Interviewer: The target is an EndoU domain-containing protein from the Terrabacteria group: MLDKKGMEHILTRHHPNYWDGSVKKTQSFFDSSMSVDDVQSAIGQVMRQNRDTLVQRGSQGMYQIRGNVNGVDYVLGMNRGRVGQFYPESP

The starting nanobody, numbered sequentially along its chain, is: QLQLVESGGGLVQAGGSLRLSCTASGSTYTAGWFRQGPGKEREFVAVIRPGDGSKYYVDSVKGRFTISRDNAKNTLYLQMNSLKSEDTAVYYCAALRRASGGYYIYWGKGTRVTVSS

Predicted structure:
Amino acid sequence: MLDKKGMEHILTRHHPNYWDGSVKKTQSFFDSSMSVDDVQSAIGQVMRQNRDTLVQRGSQGMYQIRGNVNGVDYVLGMNRGRVGQFYPESP
Amino acid sequence: QLQLVESGGGLVQAGGSLRLSCTASGSTYTAGWFRQGPGKEREFVAVIRPGDGSKYYVDSVKGRFTISRDNAKNTLYLQMNSLKSEDTAVYYCAALRRASGGYYIYWGKGTRVTVSS
Repeated sequence: MLDKKGMEHILTRHHPNYWDGSVKKTQSFFDSSMSVDDVQSAIGQVMRQNRDTLVQRGSQGMYQIRGNVNGVDYVLGMNRGRVGQFYPESP
Repeated sequence: QLQLVESGGGLVQAGGSLRLSCTASGSTYTAGWFRQGPGKEREFVAVIRPGDGSKYYVDSVKGRFTISRDNAKNTLYLQMNSLKSEDTAVYYCAALRRASGGYYIYWGKGTRVTVSS
């Protein structure tokens, strides 16, 4: 589901400590105090909040799920069963 | 509001060198340089990260361009050596800074670099 390449992609786009200069139309950043482990934990929590959707959709296509972790809303993007996007949404 | 002001652009012959500067009105986080050539989209050139100062470059400038920063002066630099006509562009400074609601990318006005053959 989440591999090293997926995690690196997320961090270099959305973590202030790891940003690689990428610019997207919708760009948000994690709090700089979040560790890599904190980001991974937040991904897991959002997935647990959406278990029914993950079971029903499985590895089919591309879709997004949303969850709340410690008061922050996140978007998690699934692409053919892999985690490809994860970023905070404004409260 | 963070302000970024670039300087050091100008006309230079191919093979020449220029040093760009970007002075920020306050502290910044990850910062970098972008450029927009005639009729092209803005493209990434280089970034320098906080902490260890790690640097990342687009392949076309590796070995020729060097990014650096002086945190005491809130100034970002781009040393451009072995310039080619393809390097002709408006160069923009960009930086991350925390503000209300999270981190934001702030942009300078740009400085023009023209490389003649």

Designer: All structures and binding effects here are model predictions, so experiments might show something different.

Interviewer: In the first trial, is binding to the target preserved in the I105L variant?

Designer: Yes, it's predicted to be essentially preserved. The binder's Ile105 rests against target Trp19 and Phe29. Leucine keeps only the tryptophan, which binder Phe34 now also touches. The starting design remains our reference, the best so far.

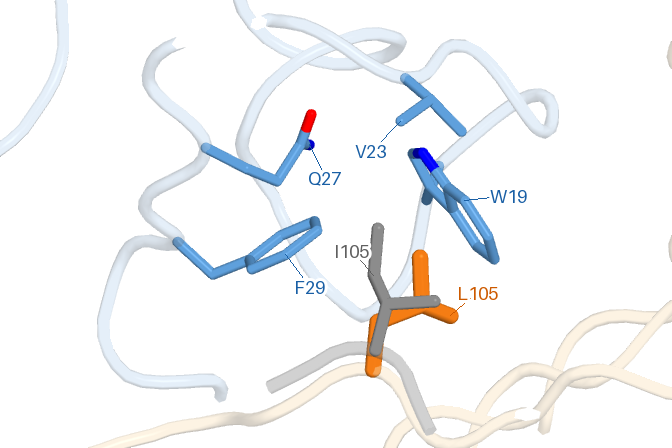
I105L beside target Trp19 and Phe29, with the old side chain gray, the new one orange and target residues blue. Only one of the repeated predictions is pictured each time, with dashes for its possible hydrogen bonds; only those that persist from model to model count as bonds in the text.

Interviewer: What's the binding outcome of R49L?

Designer: A predicted reduction. The binder's Arg49 lies against target Tyr18 and hydrogen-bonds to the backbone of Tyr18 and Trp19. Leucine's side chain cannot make those bonds, a likely cause, though the variant has no reliable pose.

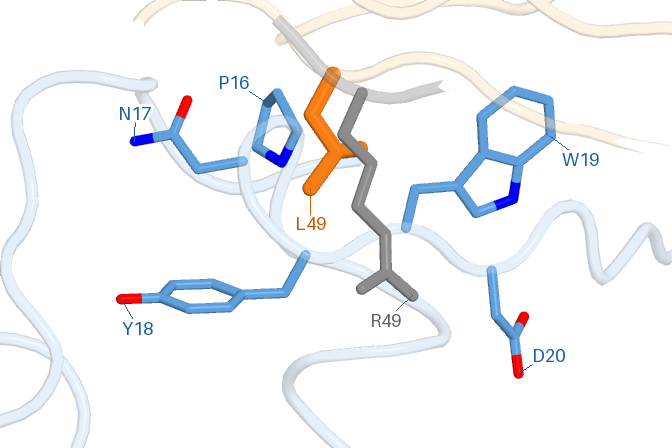
R49L near target Tyr18 and Trp19.

Interviewer: Would one expect R49I to bind less well than the reference?

Designer: Yes, weaker binding is predicted. Its placement is also uncertain, but isoleucine likewise lacks arginine's reach and hydrogen-bond donors. Arginine stays.

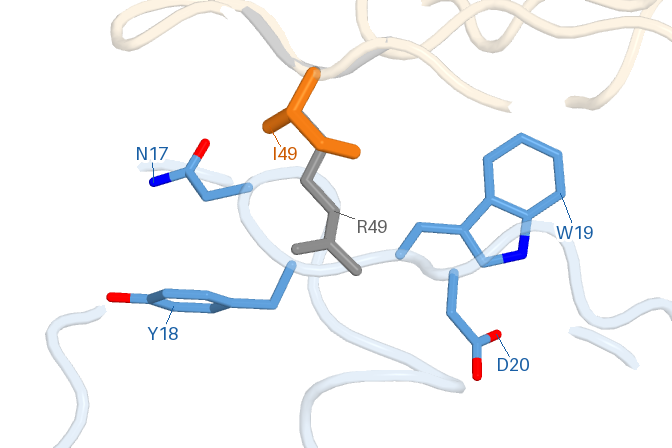
R49I laid onto the earlier design's pose, near target Tyr18 and Trp19.

Interviewer: Would G102I be a gain or a loss for binding?

Designer: A large predicted gain. The binder's Gly102 has no steady contact, whereas isoleucine reaches target Pro88. Binder Tyr103 gains a backbone-to-backbone hydrogen bond with target Phe29. Binder Phe34 and Val47 both meet target Trp19, with the valine leaving target Asp20. A branched hydrophobic residue may both cover the proline ring and steady a loop that glycine leaves flexible. This becomes the reference.

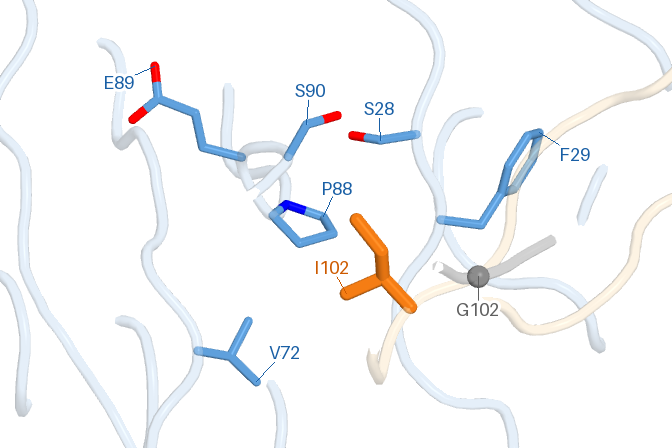
G102I with target Phe29, Val72 and Pro88.

Interviewer: How does L96G alter the interaction?

Designer: It's greatly diminished in the prediction. The binder's Leu96 nestles against target Pro16, Trp19 and Phe29. No dependable pose emerges with glycine, but removing the side chain presumably leaves a hole at this hydrophobic patch.

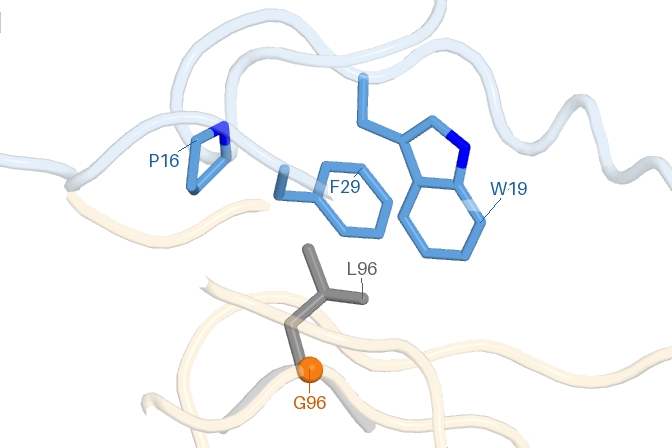
L96G facing target Pro16, Trp19 and Phe29.

Interviewer: Is binding preserved with Y103Q?

Designer: No, predicted binding is reduced. The binder's Tyr103 touches target Pro16, Phe29, Asp31 and Ser32, and hydrogen-bonds to that serine. Glutamine keeps Pro16 and Phe29, including the backbone bond, but loses the rest, while binder Arg98 settles against target Asp31. The broad ring and its hydroxyl seem to suit this partly polar surface better.

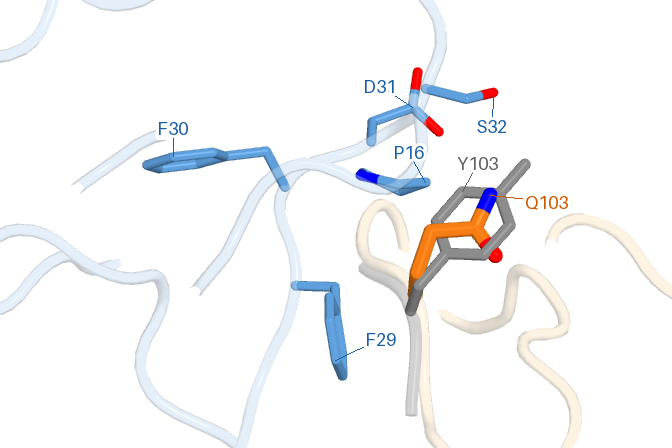
Y103Q with target Pro16, Phe29, Asp31 and Ser32.

Interviewer: What's the outcome of P50R together with Y104P?

Designer: A reduction in modelled binding. Binder position 50 loses a faint touch on target Asn17, and 104 loses target Ser90. Binder Arg98 loses its salt bridge to target Asp31, and binder Tyr103 loses target Pro16 and its backbone bond to Phe29, although binder Ile105 gains target Val23. This trial alone cannot apportion the blame.

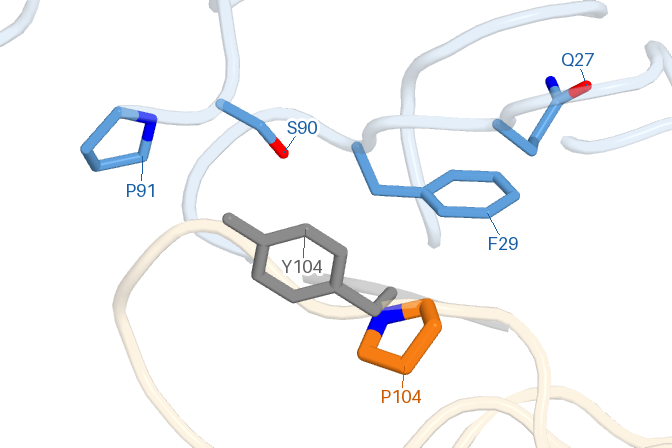
Y104P near target Phe29 and Ser90.

Interviewer: Would one expect L96I to bind less well than the reference?

Designer: Yes, much weaker binding is expected. Isoleucine keeps target Trp19 and Phe29 but misses Pro16, and binder Tyr103 no longer rests against target Ser32. Isoleucine matches leucine in size but branches closer to the backbone, so shape appears to matter here.

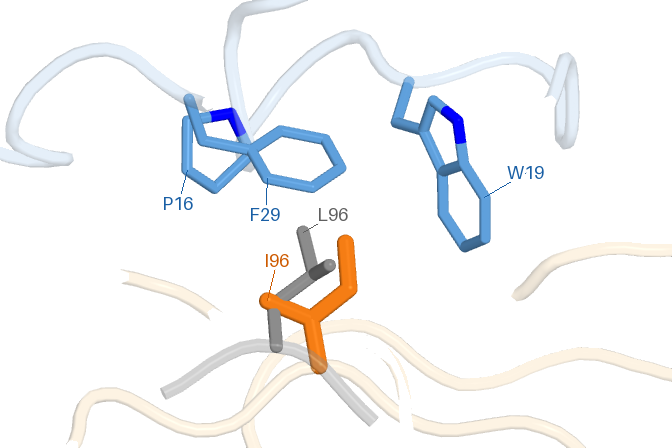
L96I beside target Pro16, Trp19 and Phe29.

Interviewer: Would Y104P alone be a gain or a loss?

Designer: A large predicted loss. The binder's Tyr104 lies against target Ser90, while the proline variant cannot be placed with confidence. Proline restricts the backbone and lacks an amide hydrogen, which may distort the loop carrying binder Ile102 and Tyr103.

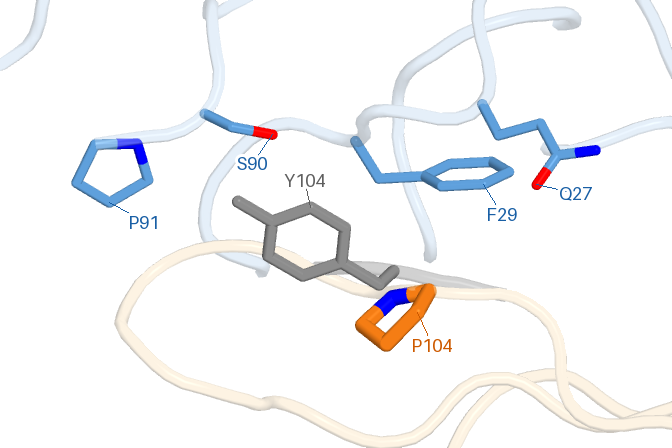
Y104P with target Gln27, Phe29, Ser90 and Pro91.

Interviewer: Tell me how L96E alters the interaction.

Designer: It's predicted to be greatly diminished. There is no trustworthy pose, but burying a charge where leucine meets target Pro16, Trp19 and Phe29 would probably be costly. Leucine stays.

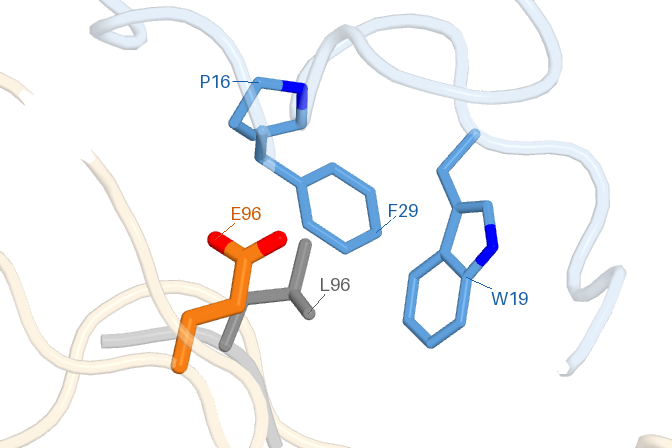
L96E near target Pro16, Trp19 and Phe29.

Interviewer: Is binding preserved with R49L, now that the reference carries G102I?

Designer: No, computed binding falls sharply, again without a reliable pose. The added hydrophobic contact apparently cannot make up for arginine's hydrogen bonds to the backbone of target Tyr18 and Trp19.

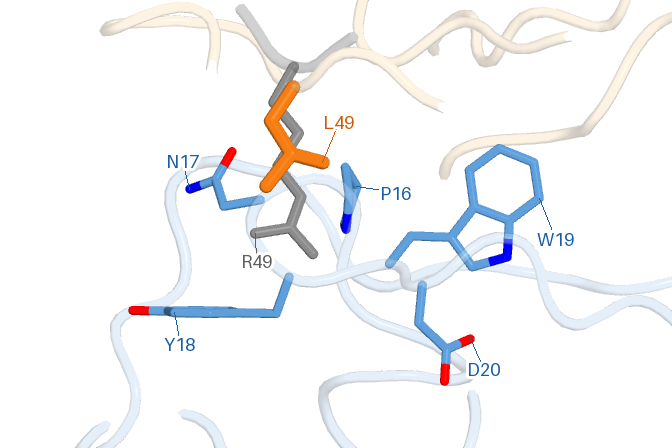
R49L alongside target Pro16 through Asp20.

Interviewer: What's the binding outcome of Y104L with I105L?

Designer: A predicted improvement, and both enter the reference. Binder Leu104 only grazes target Ser90, where tyrosine makes fuller contact, and binder Leu105 meets target Trp19 and Gln27 just as isoleucine does. These contacts don't explain the gain. The earlier neutral result for I105L points toward Y104L, but it comes from a different background.

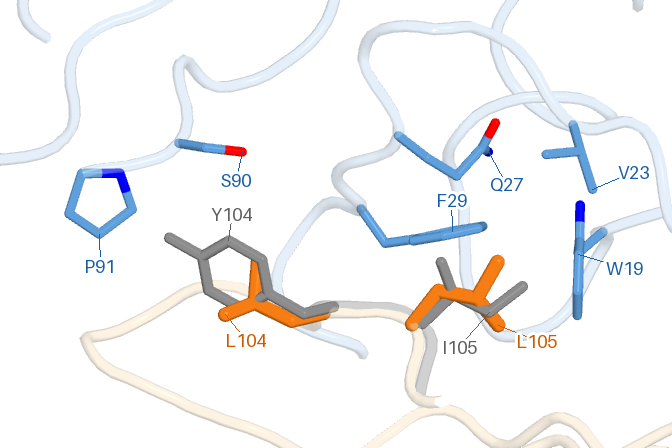
Y104L and I105L with target Trp19, Gln27 and Ser90.

Interviewer: Is weaker binding expected from R49W with G101N?

Designer: Yes, weaker binding is predicted. Tryptophan keeps the bond to target Trp19's backbone and touches Asn17, but loses arginine's hold on Tyr18. Binder Asn101 rests on target Val72, where glycine only brushes Val72 and Asp31. Losing arginine is a plausible cause, though neither change is isolated.

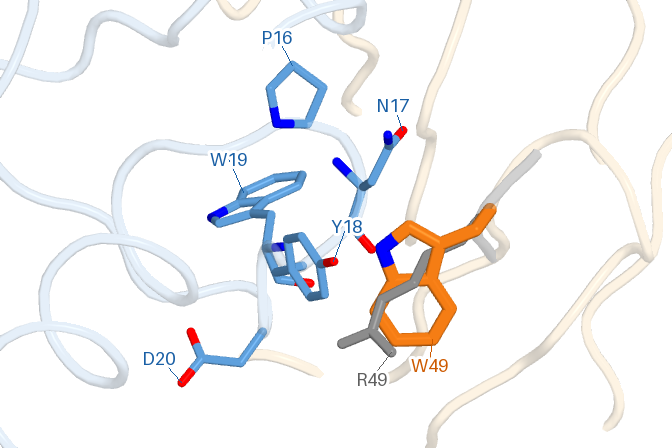
R49W beside target Asn17, Tyr18 and Trp19.

Interviewer: Would Y56M with L105I be a gain or a loss?

Designer: Neither, by prediction, so the reference stands. Methionine takes over tyrosine's contact with target Asp20, while isoleucine keeps target Trp19 but loses Gln27. Binder Arg49 trades its contacts with target Tyr18 for a bond to the backbone of Asn17. Both changed positions seem to allow some latitude.

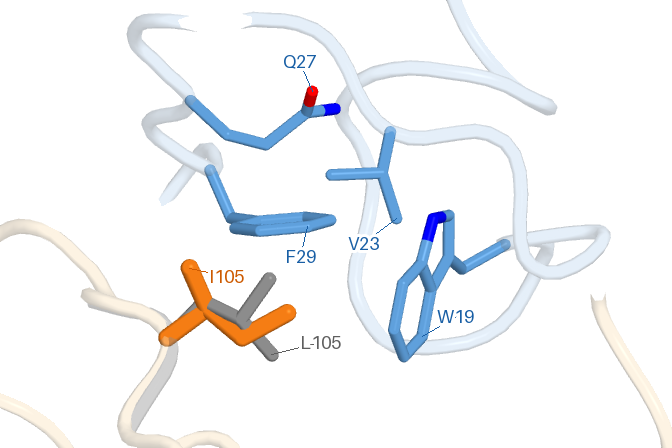
L105I near target Trp19, Val23 and Gln27.

Interviewer: How does I102T alter the interaction?

Designer: The modelled interaction is greatly diminished. Threonine gives up target Pro88 and hydrogen-bonds to the backbone of Phe29. Binder Tyr103 loses its own bond to that backbone and its contact with target Asp31. The new hydroxyl seems to displace a useful interaction while sacrificing hydrophobic contact.

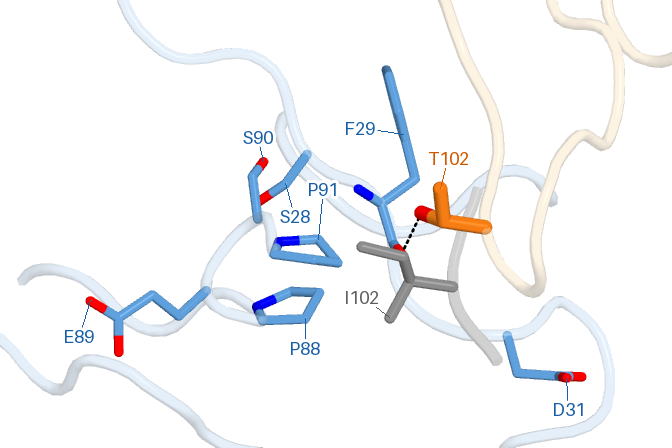
I102T with target Phe29, Asp31 and Pro88.

Interviewer: Is binding preserved with P50R alone?

Designer: Preserved and improved, the prediction says, making this the reference. Proline's faint touch on target Asn17 disappears, arginine finds no steady partner, and binder Arg49 loses its bond to target Tyr18's backbone, so the contacts don't account for the gain. The earlier pairing with Y104P may have masked a useful change.

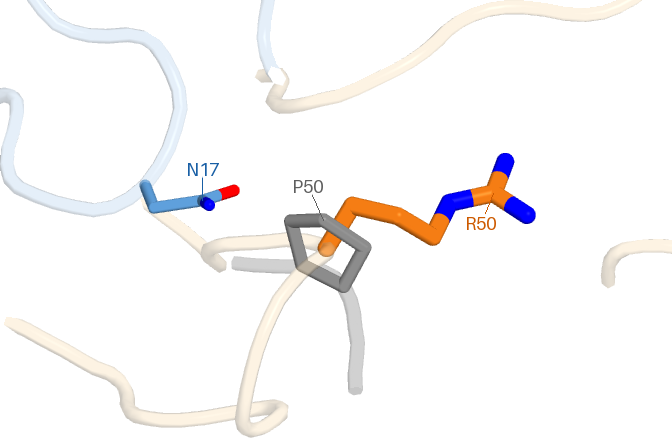
P50R beside target Asn17.

Interviewer: What's the outcome of G51S with G101R?

Designer: No meaningful shift is predicted, and neither is kept. Both glycines only skim the target. Binder Ser51 sits against target Asn17, while binder Arg101 touches target Val72 and hydrogen-bonds to Asn70's backbone. Extra contacts need not mean better predicted binding.

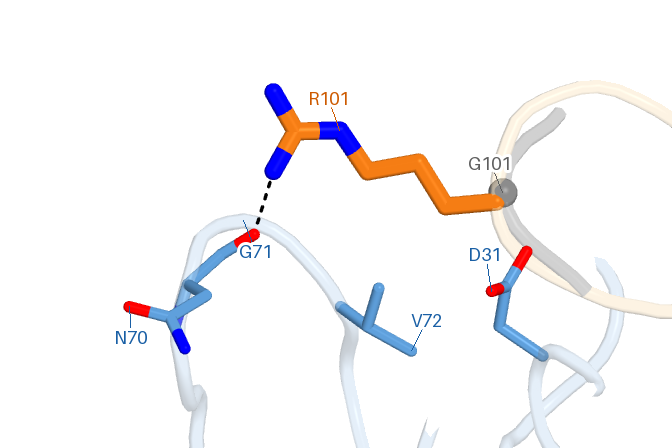
G101R with target Asp31, Asn70 and Val72.

Interviewer: Would one expect G51Y to bind less well than the reference?

Designer: No, comparable binding is expected. Tyrosine turns a glancing touch on target Asn17 into fuller contact, as serine does, apparently to little effect. The reference is unchanged.

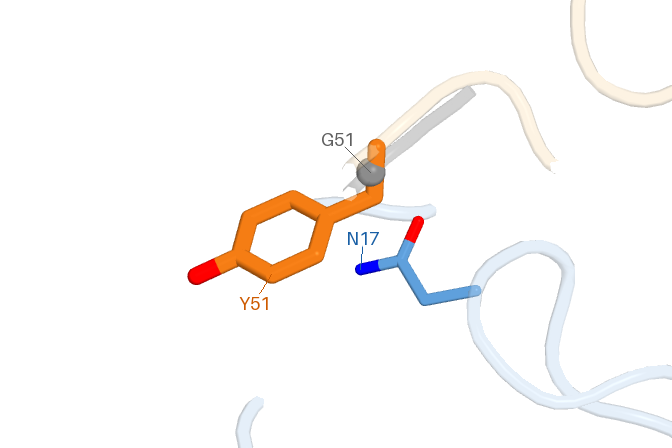
G51Y next to target Asn17.

Interviewer: Would Y29Q with T30V be a gain or a loss?

Designer: A large predicted loss. Binder Tyr29 lies against target Pro16 and Ser32 and hydrogen-bonds to Asn17, and glutamine keeps none of that. Valine retains target Trp19 but, lacking threonine's hydroxyl, loses the bond to Pro16's backbone. Binder Arg50 now engages target Pro16 and Ser32, while binder Leu96 loses target Trp19. That suggests a rearrangement, for which either change or both could be responsible.

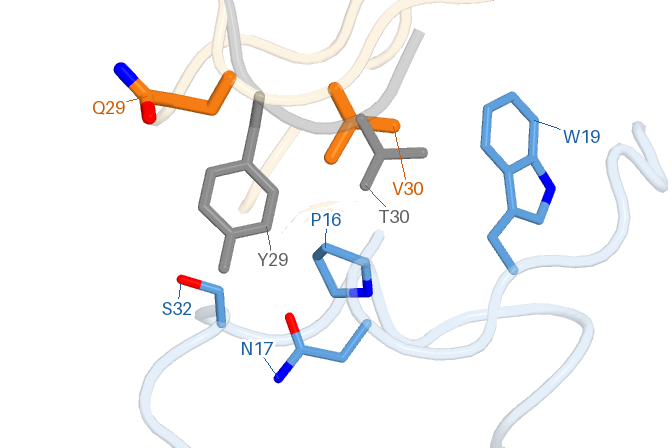
Y29Q and T30V with target Pro16, Asn17, Trp19 and Ser32.

Interviewer: Which design ranks best overall?

Designer: The one carrying P50R, G102I, Y104L and I105L, which has a confidently modelled interface and is predicted to bind far better than the start: QLQLVESGGGLVQAGGSLRLSCTASGSTYTAGWFRQGPGKEREFVAVIRRGDGSKYYVDSVKGRFTISRDNAKNTLYLQMNSLKSEDTAVYYCAALRRASGIYLLYWGKGTRVTVSS

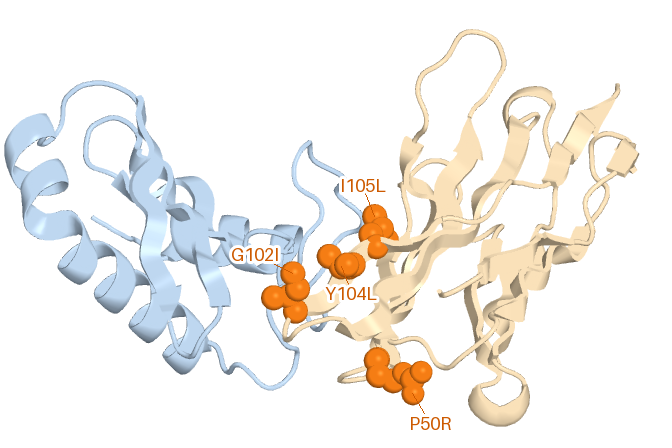
The whole final complex, with the target pale blue, the binder pale orange and side chains that differ from the start as orange spheres.

Interviewer: What does this target want from a binder?

Designer: The predictions favor well-fitted hydrophobic side chains alongside hydrogen bonds to the target's loops. Binder position 96 calls for leucine against target Pro16, Trp19 and Phe29, and 102 for a hydrophobic residue such as isoleucine against target Pro88. Tyrosine suits binder position 103, spanning target Phe29 and Ser32, and arginine suits 49, reaching the backbone around target Trp19.

They also favor keeping binder Tyr29 and Thr30 as a pair, and support Arg50 and the Leu104 and Leu105 combination for reasons the contacts leave unclear. Binder Arg98 forms a salt bridge with target Asp31, though no trial tests it directly. Binder positions 51, 56, 101 and 105 look more tolerant.

What they disfavor in the binder is a cavity, a negative charge or early branching at 96, hydrophobic replacements at 49, glycine or threonine at 102, glutamine at 103, and proline at 104.